# Reading a Modelled Binder Against a Dirigent Protein

The target is a dirigent protein from rosids, and the sequence shown may be one domain of it: MTRLRFFYHDIPSGQNPTTFLIAQANITQDFFSPSPYGSLYSMDDPLTLEPERTSEMVGNAQGLYLALSRDPTKFTAVFYADFAFTIGKFKGSSFSLFSRYPLTDFVPGPDVIREMAIVGGTGAFRMATGFVLFRATSSNAKTGDASLEVDVTLYHY

The binder is a minibinder of 91 residues, and it starts as: GRSDEDEEEEAEFNRRMGNSDFYLHALFLEFRKENPDLDLDDMERVIDEFVRYIFELFEEEDNEVDDKERRLYKRYLRRFARRLLELIRAQ

In silico complex, binder last:
Amino acid sequence: MTRLRFFYHDIPSGQNPTTFLIAQANITQDFFSPSPYGSLYSMDDPLTLEPERTSEMVGNAQGLYLALSRDPTKFTAVFYADFAFTIGKFKGSSFSLFSRYPLTDFVPGPDVIREMAIVGGTGAFRMATGFVLFRATSSNAKTGDASLEVDVTLYHY
Amino acid sequence: GRSDEDEEEEAEFNRRMGNSDFYLHALFLEFRKENPDLDLDDMERVIDEFVRYIFELFEEEDNEVDDKERRLYKRYLRRFARRLLELIRAQ
Repeated sequence: MTRLRFFYHDIPSGQNPTTFLIAQANITQDFFSPSPYGSLYSMDDPLTLEPERTSEMVGNAQGLYLALSRDPTKFTAVFYADFAFTIGKFKGSSFSLFSRYPLTDFVPGPDVIREMAIVGGTGAFRMATGFVLFRATSSNAKTGDASLEVDVTLYHY
Repeated sequence: GRSDEDEEEEAEFNRRMGNSDFYLHALFLEFRKENPDLDLDDMERVIDEFVRYIFELFEEEDNEVDDKERRLYKRYLRRFARRLLELIRAQ
């Protein structure tokens, strides 16, 4: 069993965003369409050793999330990301998450913990199973930027 | 005389805001949970209250917003909320 703890940063703002809206189900002639169903985002989000996003990078989470609730009063998404490490004991190894979550789990709050399933891995994490707990540590309504504490419990060969 | 430059600036602002619509949608749902008595048939009232809610969050987070940026945000937020309310009502 392996336990990991690091921080995840989603940065849609600025000149060099880590997250992009790349497709929407109803994109026709207007770039503005807040459709809850069918909005697709790509991400390349840094993982850091400390809560500050300028602290030492330990890896990247790369993947996508897709809004999939046809009911606009309830909002869920599927999160698919590979967590790859660039330093330390697990350098060059990765594990993958694939989970559904309600979007309200991204709203800041110390009591909101989001669980996601580990569905596999590479390198040291070959055949991995387990789960990840996300807790928001900061967010900003103007920029949309958010940072989360990530706690990993992982079983691997 | 500078309406073309203003239109280009707004278009770029709107494009970049698209990257955070995911979070803005979550904030709208939280706003509704905190204001369950607002009548969805009074769309302009709901939109006004949502805009106020968001700018209150900006202040709580010590975000600086100049007059031009405030106008861009206000216009975007109003369109966002109107479109989302239209989707909610179409159910």

Every structure here is computed, and every verdict on binding is a prediction drawn from a modelled interface, not a measurement.

## Helix 1, helix 3 and the loop after helix 2

Take the starting design as the reference, and consider N19L/F22W/F80G/I88R. On helix 1, N19's side chain hydrogen-bonds to the backbone of the target's P12 and L21, while F22 sits among Y41, Y65, F75 and L103. On helix 3, F80 packs against P34, and I88 against P72 and T73. Would this variant be a stronger or a weaker candidate for binding the target? Weaker, the model says, and by a wide margin, so the reference stays. L19 makes only slight contact with K142 and G144, W22 keeps Y41, Y65 and F75, and G80 and R88 hold nothing steadily. The whole pose shifts too. Leucine cannot make asparagine's side-chain hydrogen bonds, which may be part of the cost.

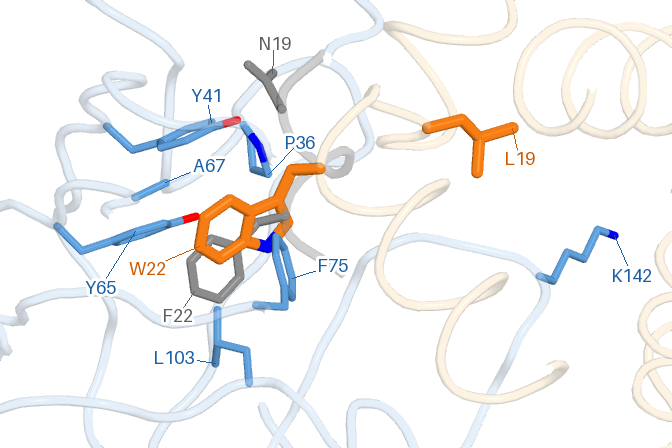
F22W and N19L near the target's Y41, Y65, F75 and K142, with old side chains in gray, new ones in orange and the target in blue. Here and below, any dashes link polar atoms that lie close in one sampled model; the text counts only contacts that most of the models share.

Now A26W/E61M/N63H/R79V. A26 on helix 1 packs against the target's L103. E61 on helix 2 hydrogen-bonds to the backbone of A141, and N63, in the loop that follows, bonds to N140 and rests on K142. R79 on helix 3 has no steady contact. What does this set of swaps do to the binder's affinity for the target? Lowers it, by prediction, and severely; the reference is unchanged. The model settles on no trustworthy placement for this variant, so there are no new contacts to read. Tryptophan is far bulkier than alanine and may not fit, but that is only a guess.

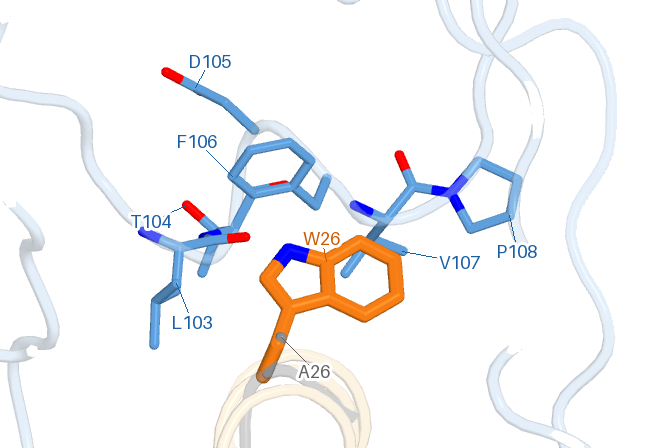
A26W near the target's L103, F106 and V107, with the variant laid onto the earlier design's pose.

Next, L27V/N63S/I88F/Q91Y. L27 on helix 1 touches the target's A141, N63 bonds to N140, I88 packs on P72 and T73, and Q91, at the binder's end, hydrogen-bonds to D71 and rests on P72. What happens to binding in this variant? It likely goes down, and the reference holds. F88 keeps both of its neighbours, and Y91 spreads over R70, D71 and P72. V27 turns from A141 to V107, and S63 keeps K142 but not the bond to N140. Perhaps the added aromatic packing does not repay the lost hydrogen bonds of N63 and Q91.

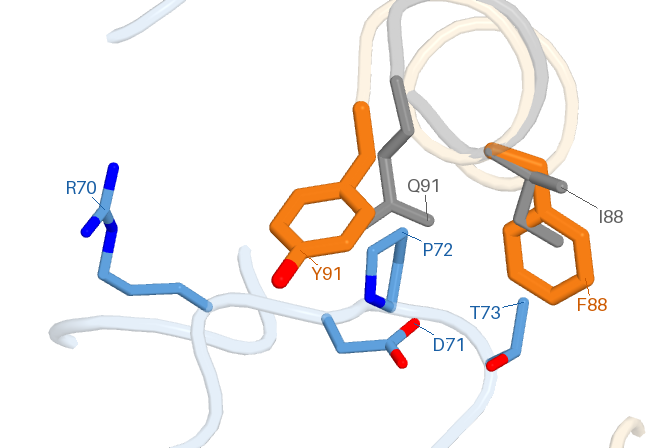
Q91Y and I88F near the target's R70, D71, P72 and T73.

## Helix 1 along D30, Y41 and F106

Move along helix 1 with A11R/D21L/Y23F, and add E61Q on helix 2. A11 has no steady contact, and D21 only grazes the target's Y41. Y23 packs on F106 and G144 and hydrogen-bonds to S139, while E61 bonds to the backbone of A141. Is binding better after these swaps, or not? Better, yes, according to the prediction, and all four carry forward into a new reference. R11 now lies against D30 and F31, and L21 packs on P36. F23 gives up the bond to S139 but touches S139, N140, F106 and G144. Q61's side chain bonds to the backbone of both S139 and A141. Arginine's positive charge beside D30 plausibly helps, though no swap is tested alone.

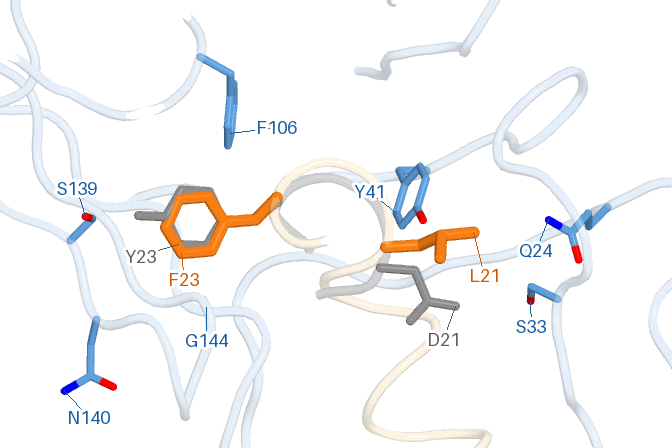
Y23F and D21L near the target's Y41, F106, S139 and G144.

What if position 23 goes back, in R11M/F23Y/Y73F/L87Y? In the new reference, R11 covers the target's D30 and F31, and F23 covers F106, S139, N140 and G144. On helix 3, Y73 hydrogen-bonds to the backbone of K142 and L87 packs on P72. Would this variant be a stronger or a weaker candidate? Much weaker, it seems from the model, and the reference stays. Yet M11 keeps its neighbours, Y23 regains the bond to S139, and Y87 adds P34 and S35. F73 still rests on K142 but, lacking a hydroxyl, loses its hydrogen bond. That loss may contribute; it hardly accounts for so large a drop.

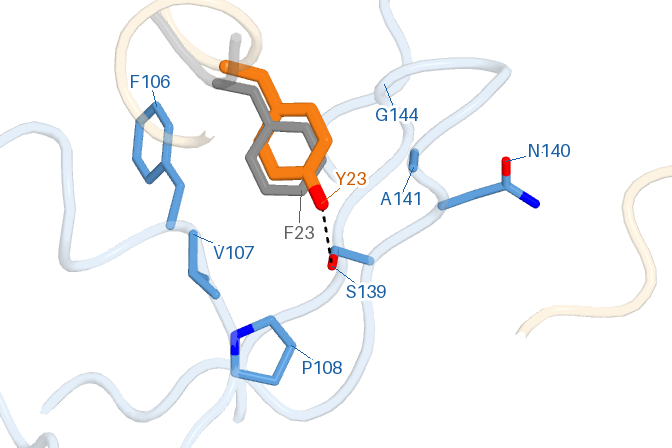
F23Y near the target's F106, S139, N140 and G144.

Stay on helix 1 for G18Q/F22P/A26L/E30Q. G18's backbone hydrogen-bonds to the target's Y41. F22 packs widely, on P36, Y41, Y65, L66, A67, A77 and L103. A26 merely brushes L103 and V107, and E30 touches nothing steadily. What do these swaps do to affinity? They raise it, by prediction, and all four join the reference. Q18 keeps the backbone bond, adds a side-chain bond to the backbone of F31, and packs on L21, I27 and F31. L26 reaches F75, L103 and F106, and Q30 meets V107. P22 keeps Y41 and Y65 and touches F75, a smaller footprint than before. The larger side chains at 18 and 26 probably help; the contacts do not show that proline does.

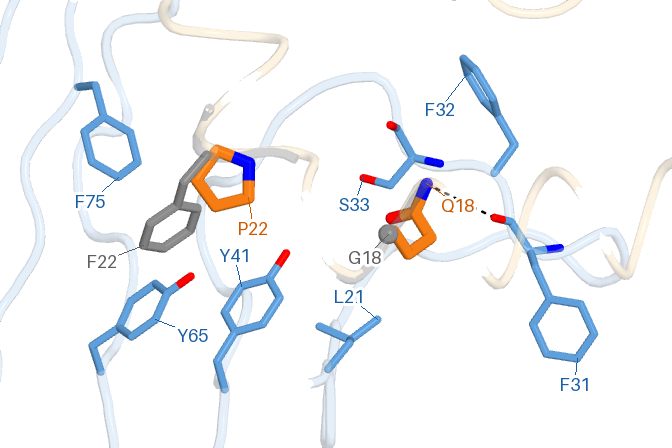
F22P and G18Q near the target's F31, Y41, Y65 and F75.

## From the D30 edge to the T104 and D105 loop

Consider R11K/E64L/Y76I/F80L. R11 packs on the target's D30 and F31, E64's backbone bonds to K142 from the loop after helix 2, and on helix 3 Y76 packs on F32 and F80 on F32 and P34. What happens to binding here? It likely goes down, a long way, and the reference remains. The modelled placement is too uncertain to give any new contacts. Lysine keeps arginine's positive charge, so lost charge at position 11 is not the answer, and the cause stays open.

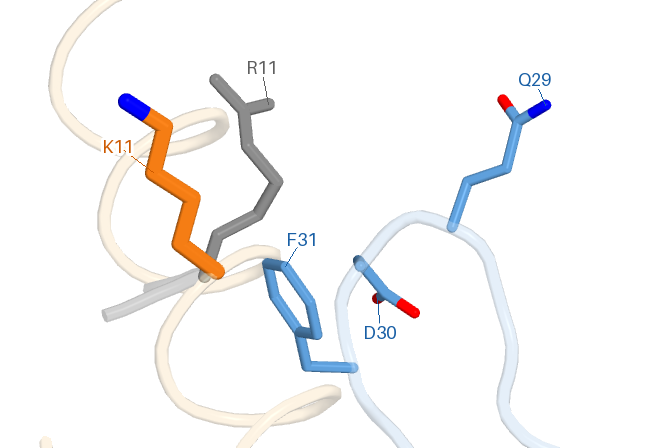
R11K near the target's Q29, D30 and F31, with the variant laid onto the earlier design's pose.

Return to position 19 with N19F/L21P/Q30R/E64D. N19 bonds to the backbone of the target's P12 and L21, the binder's L21 packs on S33, S35 and P36, Q30 on V107, and E64's backbone bonds to K142. Is binding better, or not? Not; the model expects it to be much worse, and the reference stands. F19 packs on the target's L21 without the hydrogen bonds, and P21 barely meets S33 and P34. R30 and D64 keep their contacts, but R11 and N14 lose D30. Phenylalanine's inability to replace asparagine's polar bonds is a likely part of the story.

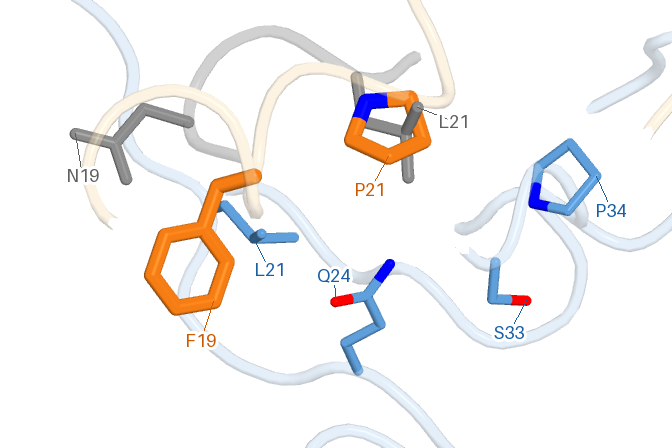
N19F and L21P near the target's L21, S33 and P34, with the old binder laid onto the new pose.

And S20V/L29W/K33R/Q61S? S20 rests on the target's P12, L29 on T73 and K74, K33 forms a salt bridge with D105, and Q61 bonds to the backbone of S139 and A141. Would this be a stronger candidate or a weaker one? Weaker, by prediction, and the reference is kept. V20 still meets P12, but W29 swings to T104, R33 finds no steady partner, and S61 only grazes A141. Serine is shorter than glutamine, which may explain the bonds lost at 61. Arginine has lysine's charge, yet the model does not rebuild the salt bridge.

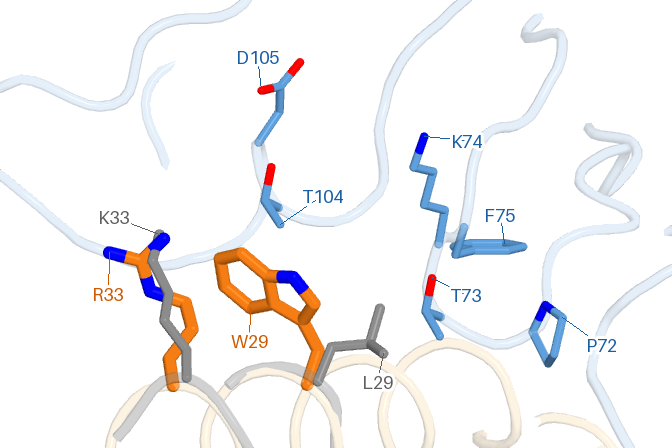
L29W and K33R near the target's T73, K74, T104 and D105.

Try the same tryptophan in L26E/L29W/E64D/Y76Q. L26 packs on the target's F75, L103 and F106, L29 on T73 and K74, and Y76 on F32, while E64's backbone bonds to K142. What does this do to affinity? Lowers it sharply, the model suggests, so the reference goes on. E26 actually gains hydrogen bonds to the backbone of T104 and F106, and D64 keeps its bond. W29 again faces T104, and Q76 loses F32. A charged glutamate beside greasy L103 and F106 probably pays a price that its new bonds do not cover.

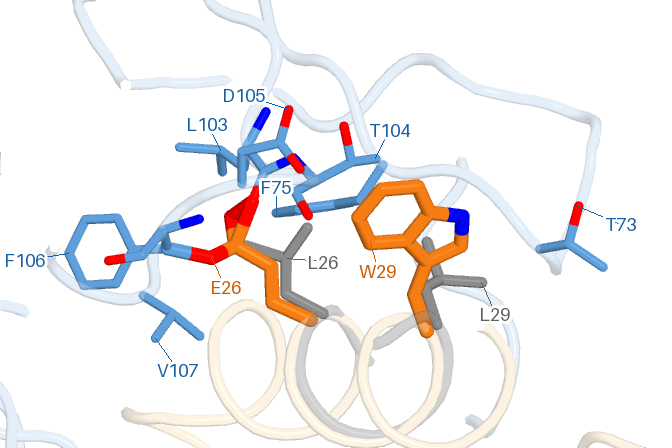
L26E and L29W near the target's F75, L103, T104 and F106.

## Helix 1 and its neighbours on helices 2 and 3

Look at R11W/N14S/P22V/L57K. R11 packs on the target's D30 and F31, N14 bonds to the backbone of D30, P22 touches Y41, Y65 and F75, and L57 on helix 2 touches A141. What happens to binding? It likely stays put, and the reference is retained without these swaps. W11 keeps both neighbours, S14 bonds to the backbone of D30 and F31, V22 drops only Y65, and K57 barely reaches A141. Serine, small and polar like asparagine, can still hydrogen-bond, which fits the steady result.

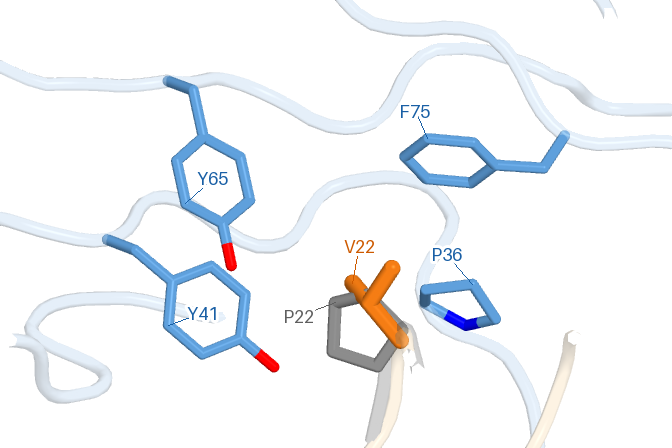
P22V near the target's P36, Y41, Y65 and F75.

What of N19L/H25L/F58D/E64Y? N19 bonds to the backbone of the target's P12 and L21, H25 to that of P72, F58 on helix 2 packs on A141 and K142, and E64's backbone bonds to K142. Is binding better, or not? Not; it is predicted to be far worse, and the reference stays. No dependable pose emerges, so no contacts can be compared. Leucine cannot supply the side-chain hydrogen bonds made by N19 and H25, a plausible but unproven reason.

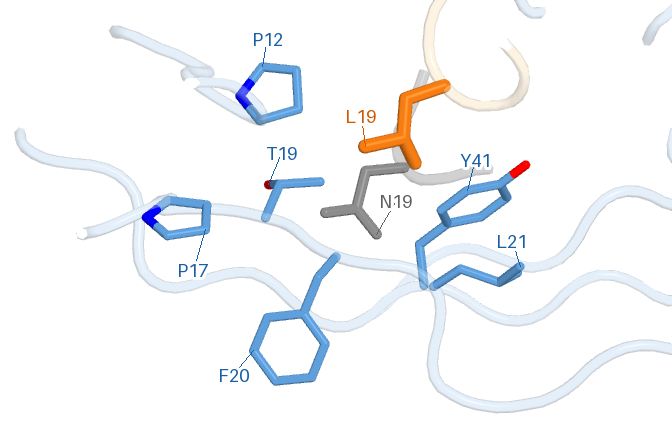
N19L near the target's P12, F20, L21 and Y41.

Now L21V/K33A/L57F/E69D. The binder's L21 packs on the target's S33, S35 and P36, and L57 on A141. K33 pairs with D105, and E69 on helix 3 pairs with K142. Would this variant be stronger or weaker? A good deal weaker, by prediction, leaving the reference in place. V21 keeps only P36, F57 keeps A141, and A33 and D69 hold nothing steadily. Losing two salt bridges is the likeliest reason the contacts offer.

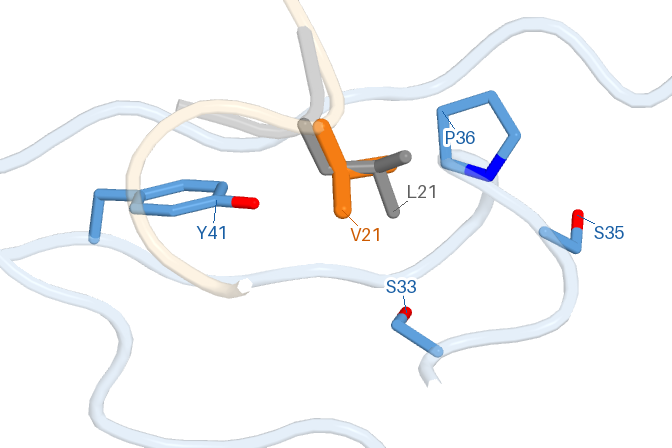
L21V near the target's S33, S35, P36 and Y41.

Consider N14F/L29F/V65N/R83E. N14 bonds to the backbone of the target's D30, L29 packs on T73 and K74, V65 in the loop rests on K142, and R83 on helix 3 packs on F32 and P34. What do these swaps do to affinity? Lower it greatly, the model says, and the reference survives. F14 and N65 have no steady contact, F29 turns to T104, and E83 keeps its neighbours. Phenylalanine has no polar side-chain group to replace N14's hydrogen bond, which may matter here.

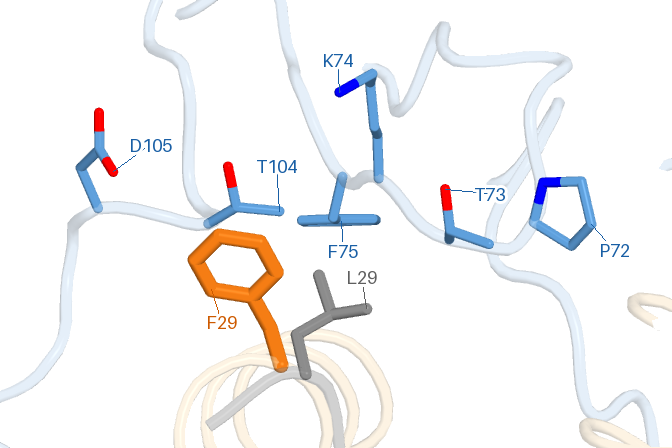
L29F near the target's T73, K74, F75 and T104.

Last, N14D/F23L/E34T/R79H. N14 bonds to the backbone of the target's D30, F23 packs on F106, S139, N140, A141 and G144, E34 touches nothing steadily, and R79 on helix 3 pairs with D30 and packs on F32. What happens to binding? It likely goes down, and the reference is unchanged. D14 loses its contacts, L23 loses S139 and N140, T34 remains idle, and H79 keeps F32 but not the salt bridge. R11 also leaves D30 and F31. A negative aspartate near the target's D30 would tend to repel it, a reasonable inference for part of the loss.

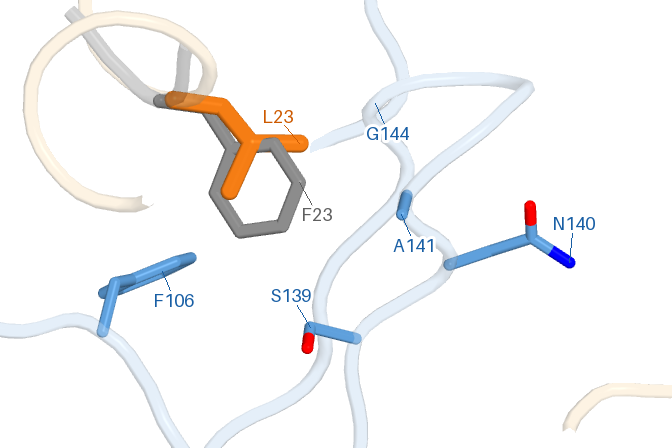
F23L near the target's F106, S139, N140 and G144.

The overall best is therefore the reference carrying A11R/G18Q/D21L/F22P/Y23F/A26L/E30Q/E61Q, predicted to bind better than the starting design: GRSDEDEEEEREFNRRMQNSLPFLHLLFLQFRKENPDLDLDDMERVIDEFVRYIFELFEEQDNEVDDKERRLYKRYLRRFARRLLELIRAQ

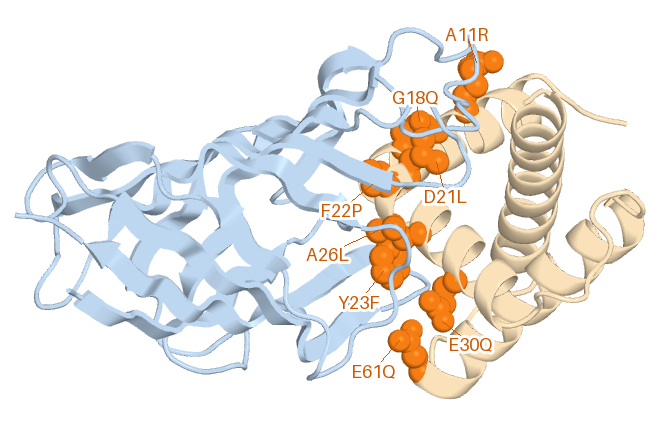
The whole final complex, with the target in pale blue, the binder in pale orange and the side chains that differ from the start as orange spheres.

## What this target wants from a binder

The predictions favor a helix 1 that does most of the work. Near P12 and L21 of the target, keep a polar side chain that can hydrogen-bond to backbone: N19 is the model, and every leucine or phenylalanine variant there falls far behind, always in company. Near D30, position 14 favors small and polar; serine holds level, while phenylalanine and aspartate come with losses. Position 11 is less clear, since tryptophan is tolerated but methionine and lysine arrive in poor sets.

Facing P36, F75, L103 and F106, favor hydrophobic side chains that fit: L21, L26 and F23. Avoid a charge at 26, and be wary of simply adding bulk. At 29, leucine on T73 and K74 looks preferable to tryptophan or phenylalanine, which both turn to T104. Position 22 is forgiving, with proline and valine predicted to be equivalent in their sets.

Around the edges, match charge and reach: K33 for D105, E69 for K142, R79 for D30, and Q61 for the backbone of S139 and A141. On helix 3, Y76, F80 and R83 cover F32 and P34, and sets that alter them fare badly. Because swaps came in groups, treat each of these as a lead to test singly, not as a settled rule.